# A nanobody at the surface of an OmpA family protein

The target is an OmpA family protein from Pseudomonadota, possibly a single domain of it.

Target sequence: MSSIEAIKSELGATETARGTLVALPGDVLFDFDKADIRPSARPILAKLAQLIESEKPGSISIEGHTDSKGDESYNDRLSLARARAVRDFLKDVHQVPGDTMKATGLGEDRPTAPNANPDGSDDEQGRQQNRRVEIVLGDG

Starting nanobody, numbered sequentially along the chain: EVQLVESGGGQVETGGSLRLSCQASGSTFSITLMAWFRQRPGKEREFVATIFIKSGLATYGSSVKGRFTISRDNAKSTVYLQMNSLKPEDTAVYYCYAWQGTQGSWGQGTQVTVSS

Predicted structure:
Amino acid sequence: MSSIEAIKSELGATETARGTLVALPGDVLFDFDKADIRPSARPILAKLAQLIESEKPGSISIEGHTDSKGDESYNDRLSLARARAVRDFLKDVHQVPGDTMKATGLGEDRPTAPNANPDGSDDEQGRQQNRRVEIVLGDG
Amino acid sequence: EVQLVESGGGQVETGGSLRLSCQASGSTFSITLMAWFRQRPGKEREFVATIFIKSGLATYGSSVKGRFTISRDNAKSTVYLQMNSLKPEDTAVYYCYAWQGTQGSWGQGTQVTVSS
């Protein structure tokens, strides 16, 4: 197994039409309601930087997402701040060229799981799945 | 899908120790990291510790570093949280968490109560 394949396996990377997707859980990367990268998350982002160095993508999209709790405009700002924190960490600590990376905040608008059960009650597991940062490594 | 079952919670006096276990079942091959979180009374759920399943690399929240140790037994699909020098502020529901690269799974939680 190549070192690229080992890194992809550890990060749970998947191949998509947009390129290689890595989705990182927000609850592991950030404290509640914060956009600062936890010190404990730095090894995760170091693995992502290793993948970037190996893949040499032409473009990198860093997309922040929240669950549906809270104010929509707040979630837009939080998701953008979180995406920017990941971009800045990759740029400043791991020397990823800043002009290859685009940070976007998508707020609560792109769920990958239901935020609520069909009866309207809270779906905690779905909300946790929606709290994430997605990184897409594209060809350019 | 992955199911997580925590065990080992209970009541202990200040200064005591407990070991929590979290056994994963289902599609466990896809798990890339596991973690412990806790929710103290009246507080939001907070990070405790995480471990990368393949490498064993572990990291800790600042309030537990030096007192808690996360470990894994990959043959049993199980992670452990050894909690030493427990304090009343460690009283919480402790949740196991598993990340499969694009989605996560939570356990139901186990209560830890540290009495004065």
């Amino acid at each position: 197994m190549s070192s690229i394949e080992a890194i992809k396996s550890e990060l749970g990377a998947t191949e998509t039409a947009r390129g290689t997707l890595v989705a990182l859980p927000g609850d592991v990367l950030f404290d509640f309601d914060k956009a600062d990268i936890r010190p404990s998350a730095r090894p995760i982002l170091a693995k992502l930087a290793q993948l970037i160095e190996s893949e040499k993508p032409g473009s990198i999209s860093i997309e922040g997402h929240t669950d549906s709790k809270g104010d929509e405009s707040y979630n837009d700002r939080l998701s953008l701040a979180r995406a920017r924190a990941v971009r800045d960490f990759l740029k400043d600590v791991h020397q990823v060229p800043g002009d290859t990376m685009k940070a976007t905040g998508l707020g609560e608008d792109r769920p990958t799981a239901p935020n609520a059960n069909p009866d309207g009650s809270d779906d905690e597991q779905g909300r946790q799945q929606n709290r994430r940062v997605e990184i897409v490594l594209g060809d350019g | 899908e992955v199911q997580l079952v925590e065990s080992g919670g209970g009541q202990v006096e200040t200064g005591g120790s407990l070991r929590l276990s979290c056994q994963a079942s289902g599609s466990t091959f896809s798990i890339t990291l596991m973690a412990w979180f806790r929710q103290r009374p009246g507080k939001e759920r907070e990070f405790v510790a995480t471990i990368f399943i393949k490498s064993g690399l572990a990291t800790y929240g600042s309030s537990v570093k030096g007192r808690f140790t996360i470990s894994r037994d990959n043959a049993k699909s199980t992670v452990y949280l050894q909690m030493n020098s427990l304090k009343p502020e460690d009283t919480a529901v402790y949740y196991c968490y598993a990340w499969q690269g694009t989605q996560g799974s939570w356990g139901q939680g186990t209560q830890v109560t540290v009495s004065s």

All structures and binding effects described here are computed predictions, not measurements.

## CDR1 and CDR2 beside target E10

Round 1 makes S55H in CDR2. Under this mutation, the interface is predicted to become weaker. Binder S55 hydrogen-bonds to E10 on a target helix, whereas the histidine variant cannot be placed reliably on the target. A small hydroxyl may suit this spot better than a ring. The starting design remains the running best.

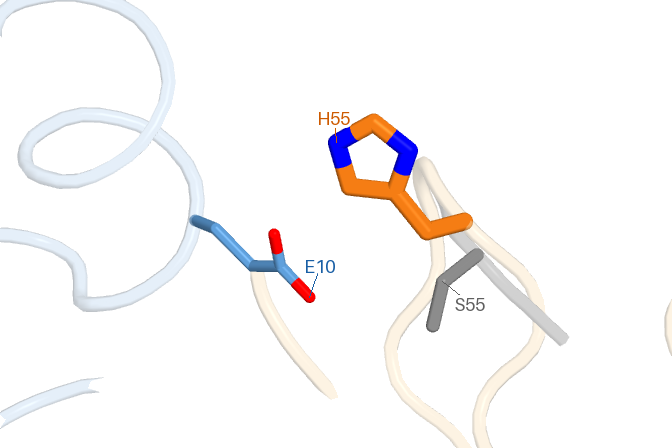
S55H near target E10, with the old side chain in gray, the new one in orange and target residues in blue. The close-ups each come from a single predicted structure, whose polar contacts are dashed; the description keeps to bonds found in a majority of the models.

Round 2 tries T32V in CDR1. If this mutation were made, predicted binding would improve. Binder T32 rests against target E10, but valine meets the neighboring L11. Binder F52 also reaches L11, and binder K54 settles against target S9. Valine keeps threonine's branched shape while replacing its hydroxyl with a methyl, which probably suits the nonpolar leucine. T32V joins the running best.

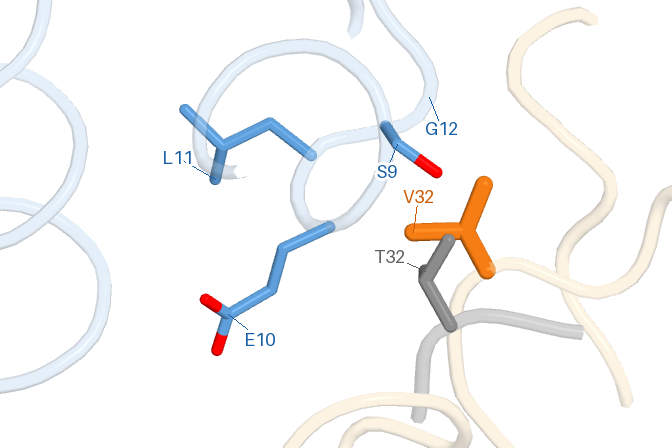
T32V beside target S9, E10, L11 and G12.

## CDR1 and CDR3 around target P25 and Q129

Round 3 combines L33Y in CDR1 with G104F in CDR3. For this variant, the predicted strength of binding shrinks sharply. Originally binder L33 grazes target V28, and binder G104 grazes target Q128 and Q129. With both rings present, no dependable bound arrangement emerges. Crowding is plausible, but the pair does not reveal which mutation is responsible, and both are dropped.

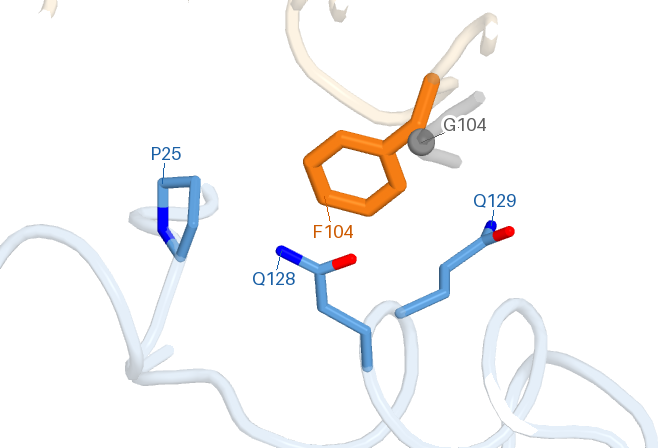
G104F with target P25, Q128 and Q129.

Round 4 makes Y97N in CDR3. Introduced into the binder, it gives a greatly improved predicted affinity. Binder Y97 lies against target P25 and Q128 and hydrogen-bonds to the latter, while asparagine makes no lasting target contact. Meanwhile, binder L33 gains contact with P25, and framework F47 with target V28. The tyrosine may have kept these nonpolar surfaces from settling together, so a residue that makes contacts can still carry a net cost. Y97N is carried forward.

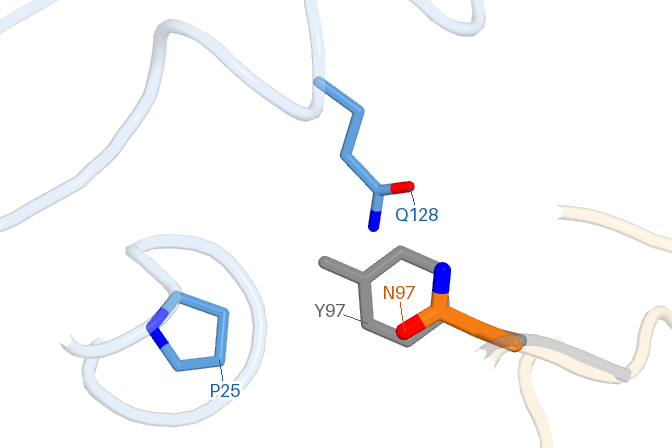
Y97N near target P25 and Q128.

Round 5 pairs the reversion V32T with T102V in CDR3. Introducing them is expected to lower binding. Binder position 32 gives up its firm contact with target L11 and only brushes the stretch from S9 to G12. Position 102 loses its backbone hydrogen bond to target Q129, and binder F47 leaves target V28. Round 2 suggests that the reversion contributes, but T102V's share is unknown. Neither is kept.

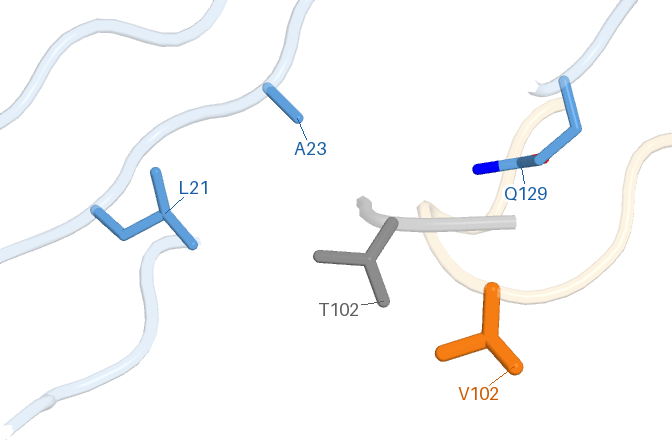
T102V with target L21, A23 and Q129.

Round 6 combines V32L with G101N in CDR3. Under these mutations, the modelled interface becomes much weaker. Leucine still meets target L11. Where binder G101 only skims target A23, asparagine hydrogen-bonds to target T14 and the backbone of G12. However, binder F52 loses L11 and binder W99 loses its packing against A23. The new bonds, and a contact between binder L57 and target P43, apparently fail to offset the disruption. Either larger side chain could be the cause, and the running best stands.

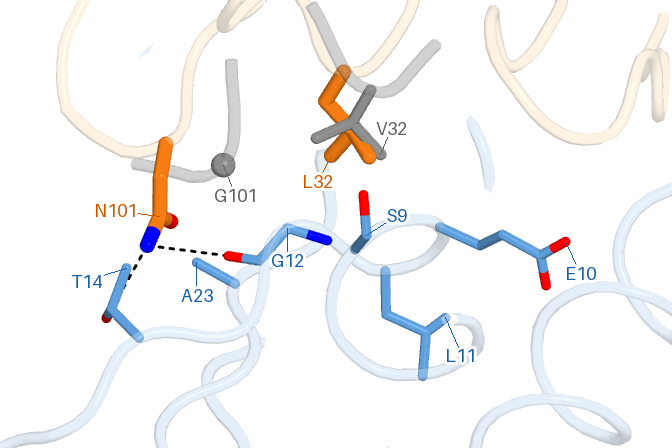
V32L and G101N among target S9, E10, L11, G12, T14 and A23.

## The CDR2 face and neighboring CDR1

Round 7 tests T50Y in CDR2. If it were made, predicted binding would be about the same. Binder T50 lightly touches target V28 and I44, whereas tyrosine covers P25, D27 and V28 and hydrogen-bonds to Q128. The framework rearranges too: binder E44 exchanges contact with target F32 for salt bridges to K69 and R127, F37 moves from target D27 to Q128, and F47 loses V28. Gains and losses seem to cancel, and T50 stays.

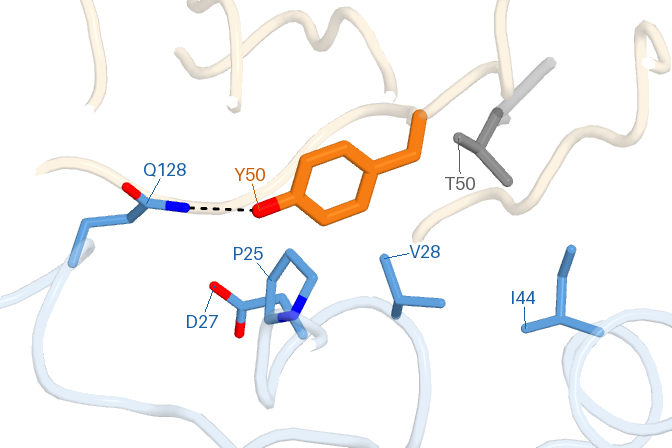
T50Y with target P25, D27, V28, I44 and Q128.

Round 8 makes F52R in CDR2. For this variant, the computed strength of binding falls steeply. Binder F52 sits against target E10, L11 and I44, but with arginine the model finds no convincing way to seat the binder. Although E10 offers an opposite charge, a flexible, charged side chain is probably a poor substitute for a ring against leucine and isoleucine. F52 is retained.

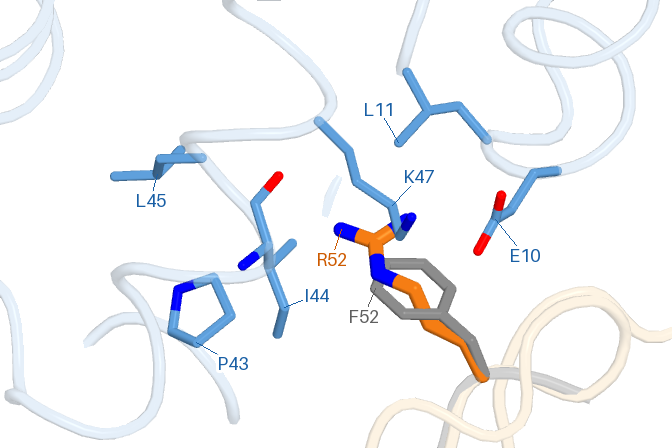
F52R laid onto the earlier design's pose, among target E10, L11, P43, I44, L45 and K47.

Round 9 tries L33F in CDR1. Introduced into the binder, it leaves predicted affinity severely compromised. Phenylalanine keeps leucine's contact with target P25 and adds V28, but binder F47 loses V28 and binder F52 loses target L11. The ring appears to gain contact at its neighbors' expense. This also fits the result for the L33Y pair in round 3. L33 stays.

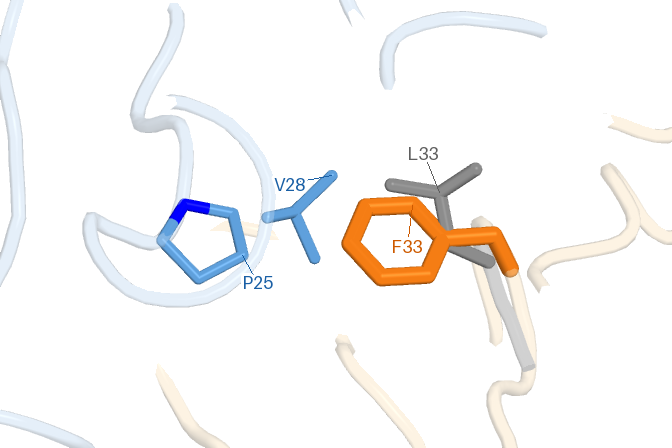
L33F against target P25 and V28.

Round 10 combines S55E and T59H, both in CDR2. Introducing them is predicted to lower binding substantially. Binder position 55 trades its hydrogen bond with target E10 for a salt bridge to K47, which places its negative charge close to that of E10. Binder H59 still lies against target S40 and P43, but lacks threonine's hydrogen bond to the S40 backbone. Binder L33, F47 and F52 also lose contacts. Charge repulsion and the lost bonds could each contribute, and neither mutation is kept.

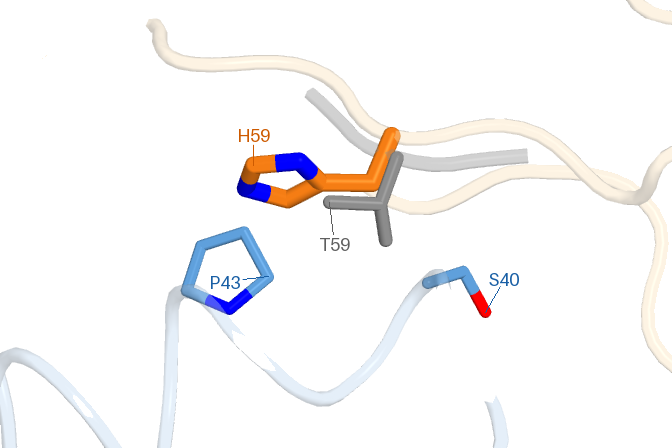
T59H beside target S40 and P43.

## CDR2 and the CDR3 loop

Round 11 pairs A58T in CDR2 with T102M in CDR3. Under these mutations, the predicted interface becomes stronger. Binder A58 has no persistent target contact, and threonine only grazes S40. Position 102 exchanges its backbone hydrogen bond with target Q129 for methionine contacts with L21 and E134 on the strands and T112 in a loop. That long, flexible, nonpolar side chain may reach surface that threonine cannot. Elsewhere, binder V32 gains target G12 and binder E44 forms a salt bridge with K69, while some other contacts lapse. Neither mutation is tested alone, so the credit belongs to the pair, which enters the running best.

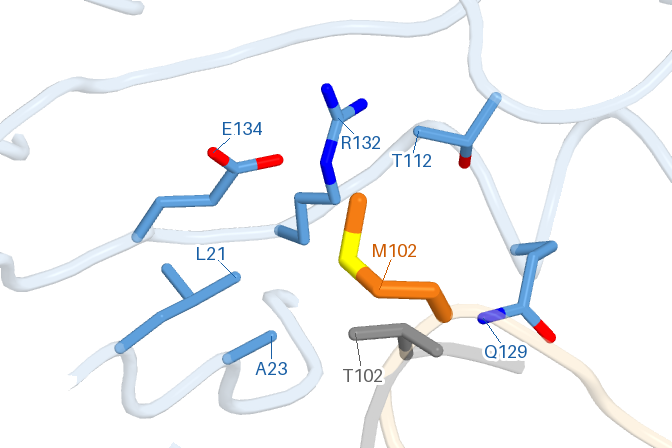
T102M with target L21, A23, T112, Q129, R132 and E134.

Round 12 tests S55H on this updated design. If it were made here, predicted binding would be compromised. Binder S55 now only skims target E10, and histidine presses against it more fully. Yet binder F52 loses target L24, and binder L57 loses I44. The larger residue may push CDR2 off its nonpolar partners. Serine stays.

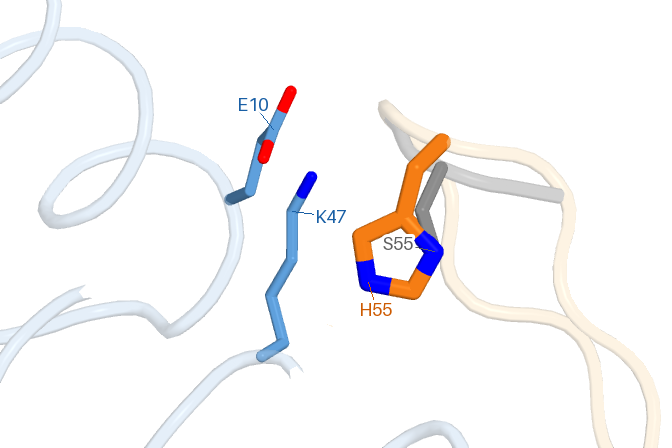
S55H near target E10 and K47.

Round 13 combines S55H with G104S in CDR3. For this variant, the modelled strength of binding shrinks. Binder H55 contacts target E10 and K47. Serine at 104 preserves glycine's backbone hydrogen bond to target Q129 and adds its own. However, binder V32 loses target G12 and F52 loses L24. Since S55H alone is already unfavorable, the result shows only that G104S does not rescue it. The running best is unchanged.

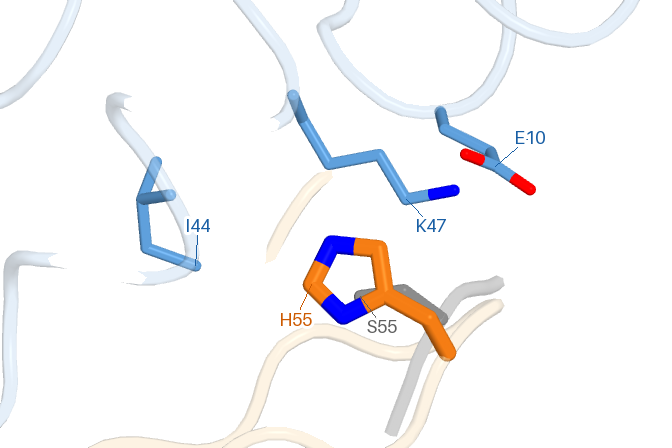
S55H with target E10, I44 and K47.

Round 14 makes Q103R in CDR3. Introduced into the binder, it gives a predicted affinity that is roughly conserved. Glutamine and arginine alike only brush target Q129, so the added charge seems to find no useful partner. Q103 is retained.

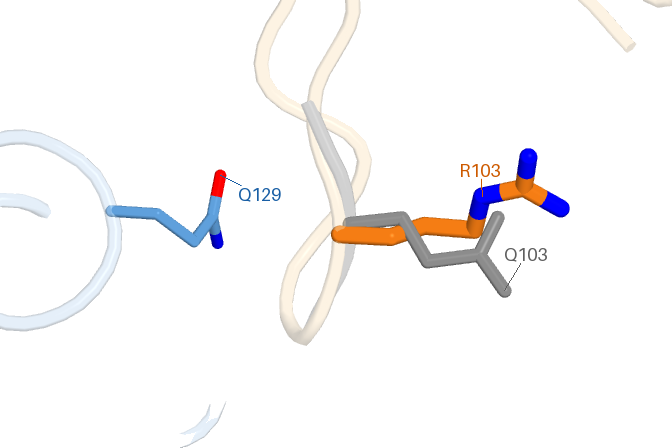
Q103R beside target Q129.

Round 15 joins S55H and Q103R. Introducing both is expected to lower binding. Binder H55 moves beyond serine's light touch on target E10 to contact E10 and K47, hydrogen-bonding to the lysine. Binder R103 remains at the fringe of target Q129, while binder W99 loses target Q128 and R132. The single mutations in rounds 12 and 14 point to histidine as the likely cost. Neither is adopted.

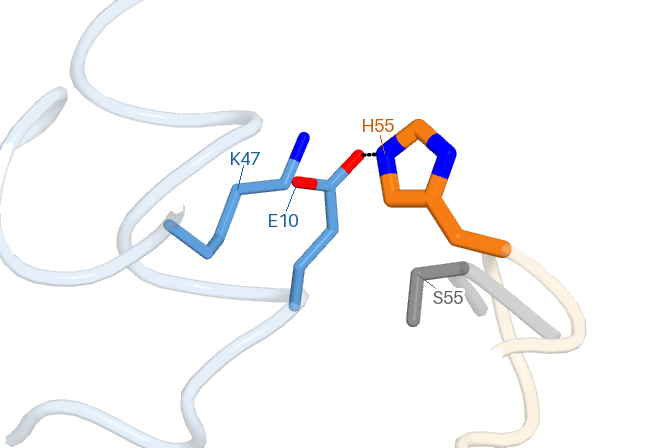
S55H alongside target E10 and K47.

## What the target wants from a binder

The overall best design comes from round 11 and carries T32V, A58T, Y97N and T102M. Its interface is modelled with confidence, and its predicted binding is far better than that of the starting nanobody.

Final sequence: EVQLVESGGGQVETGGSLRLSCQASGSTFSIVLMAWFRQRPGKEREFVATIFIKSGLTTYGSSVKGRFTISRDNAKSTVYLQMNSLKPEDTAVYYCNAWQGMQGSWGQGTQVTVSS

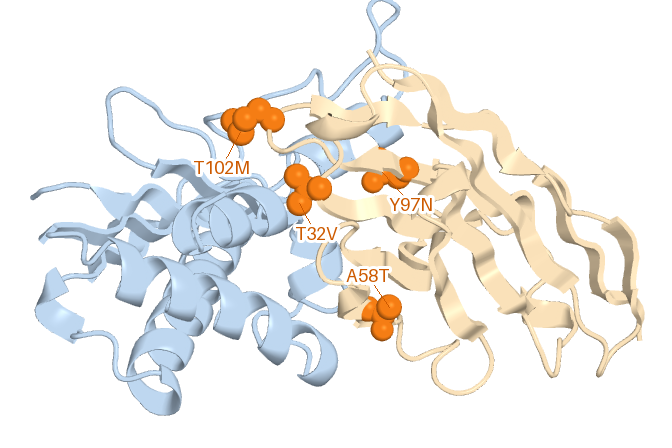
The final complex, with the target in pale blue, the binder in pale orange and side chains that differ from the start as orange spheres.

The predictions favor closely fitted nonpolar side chains: binder V32 against target L11, L33 against P25, and aromatic F52 against L24, V28 and I44. They also favor asparagine over tyrosine at binder position 97, apparently because it leaves room for neighboring contacts. Methionine at 102, reaching target L21, T112 and E134, is favored in combination with T58.

Binder W99, never varied, lies across target A23 to P25 and hydrogen-bonds to the A23 backbone. Polar contacts surround this core. Binder K54 bonds to target S9, the backbones of G101 and G104 bond to Q129, and framework E44 and R45 form salt bridges with target K69 and R127, and with E124, respectively.

The models favor keeping serine at binder position 55, and they disfavor histidine there, phenylalanine at 33 and arginine at 52. Larger residues at 32, 59, 101 and 104, and glutamate at 55, warrant caution, though they appear only in pairs. T50Y and Q103R are tolerated without benefit. Throughout, an added contact is a poor guide to predicted binding when it comes at the expense of existing nonpolar packing.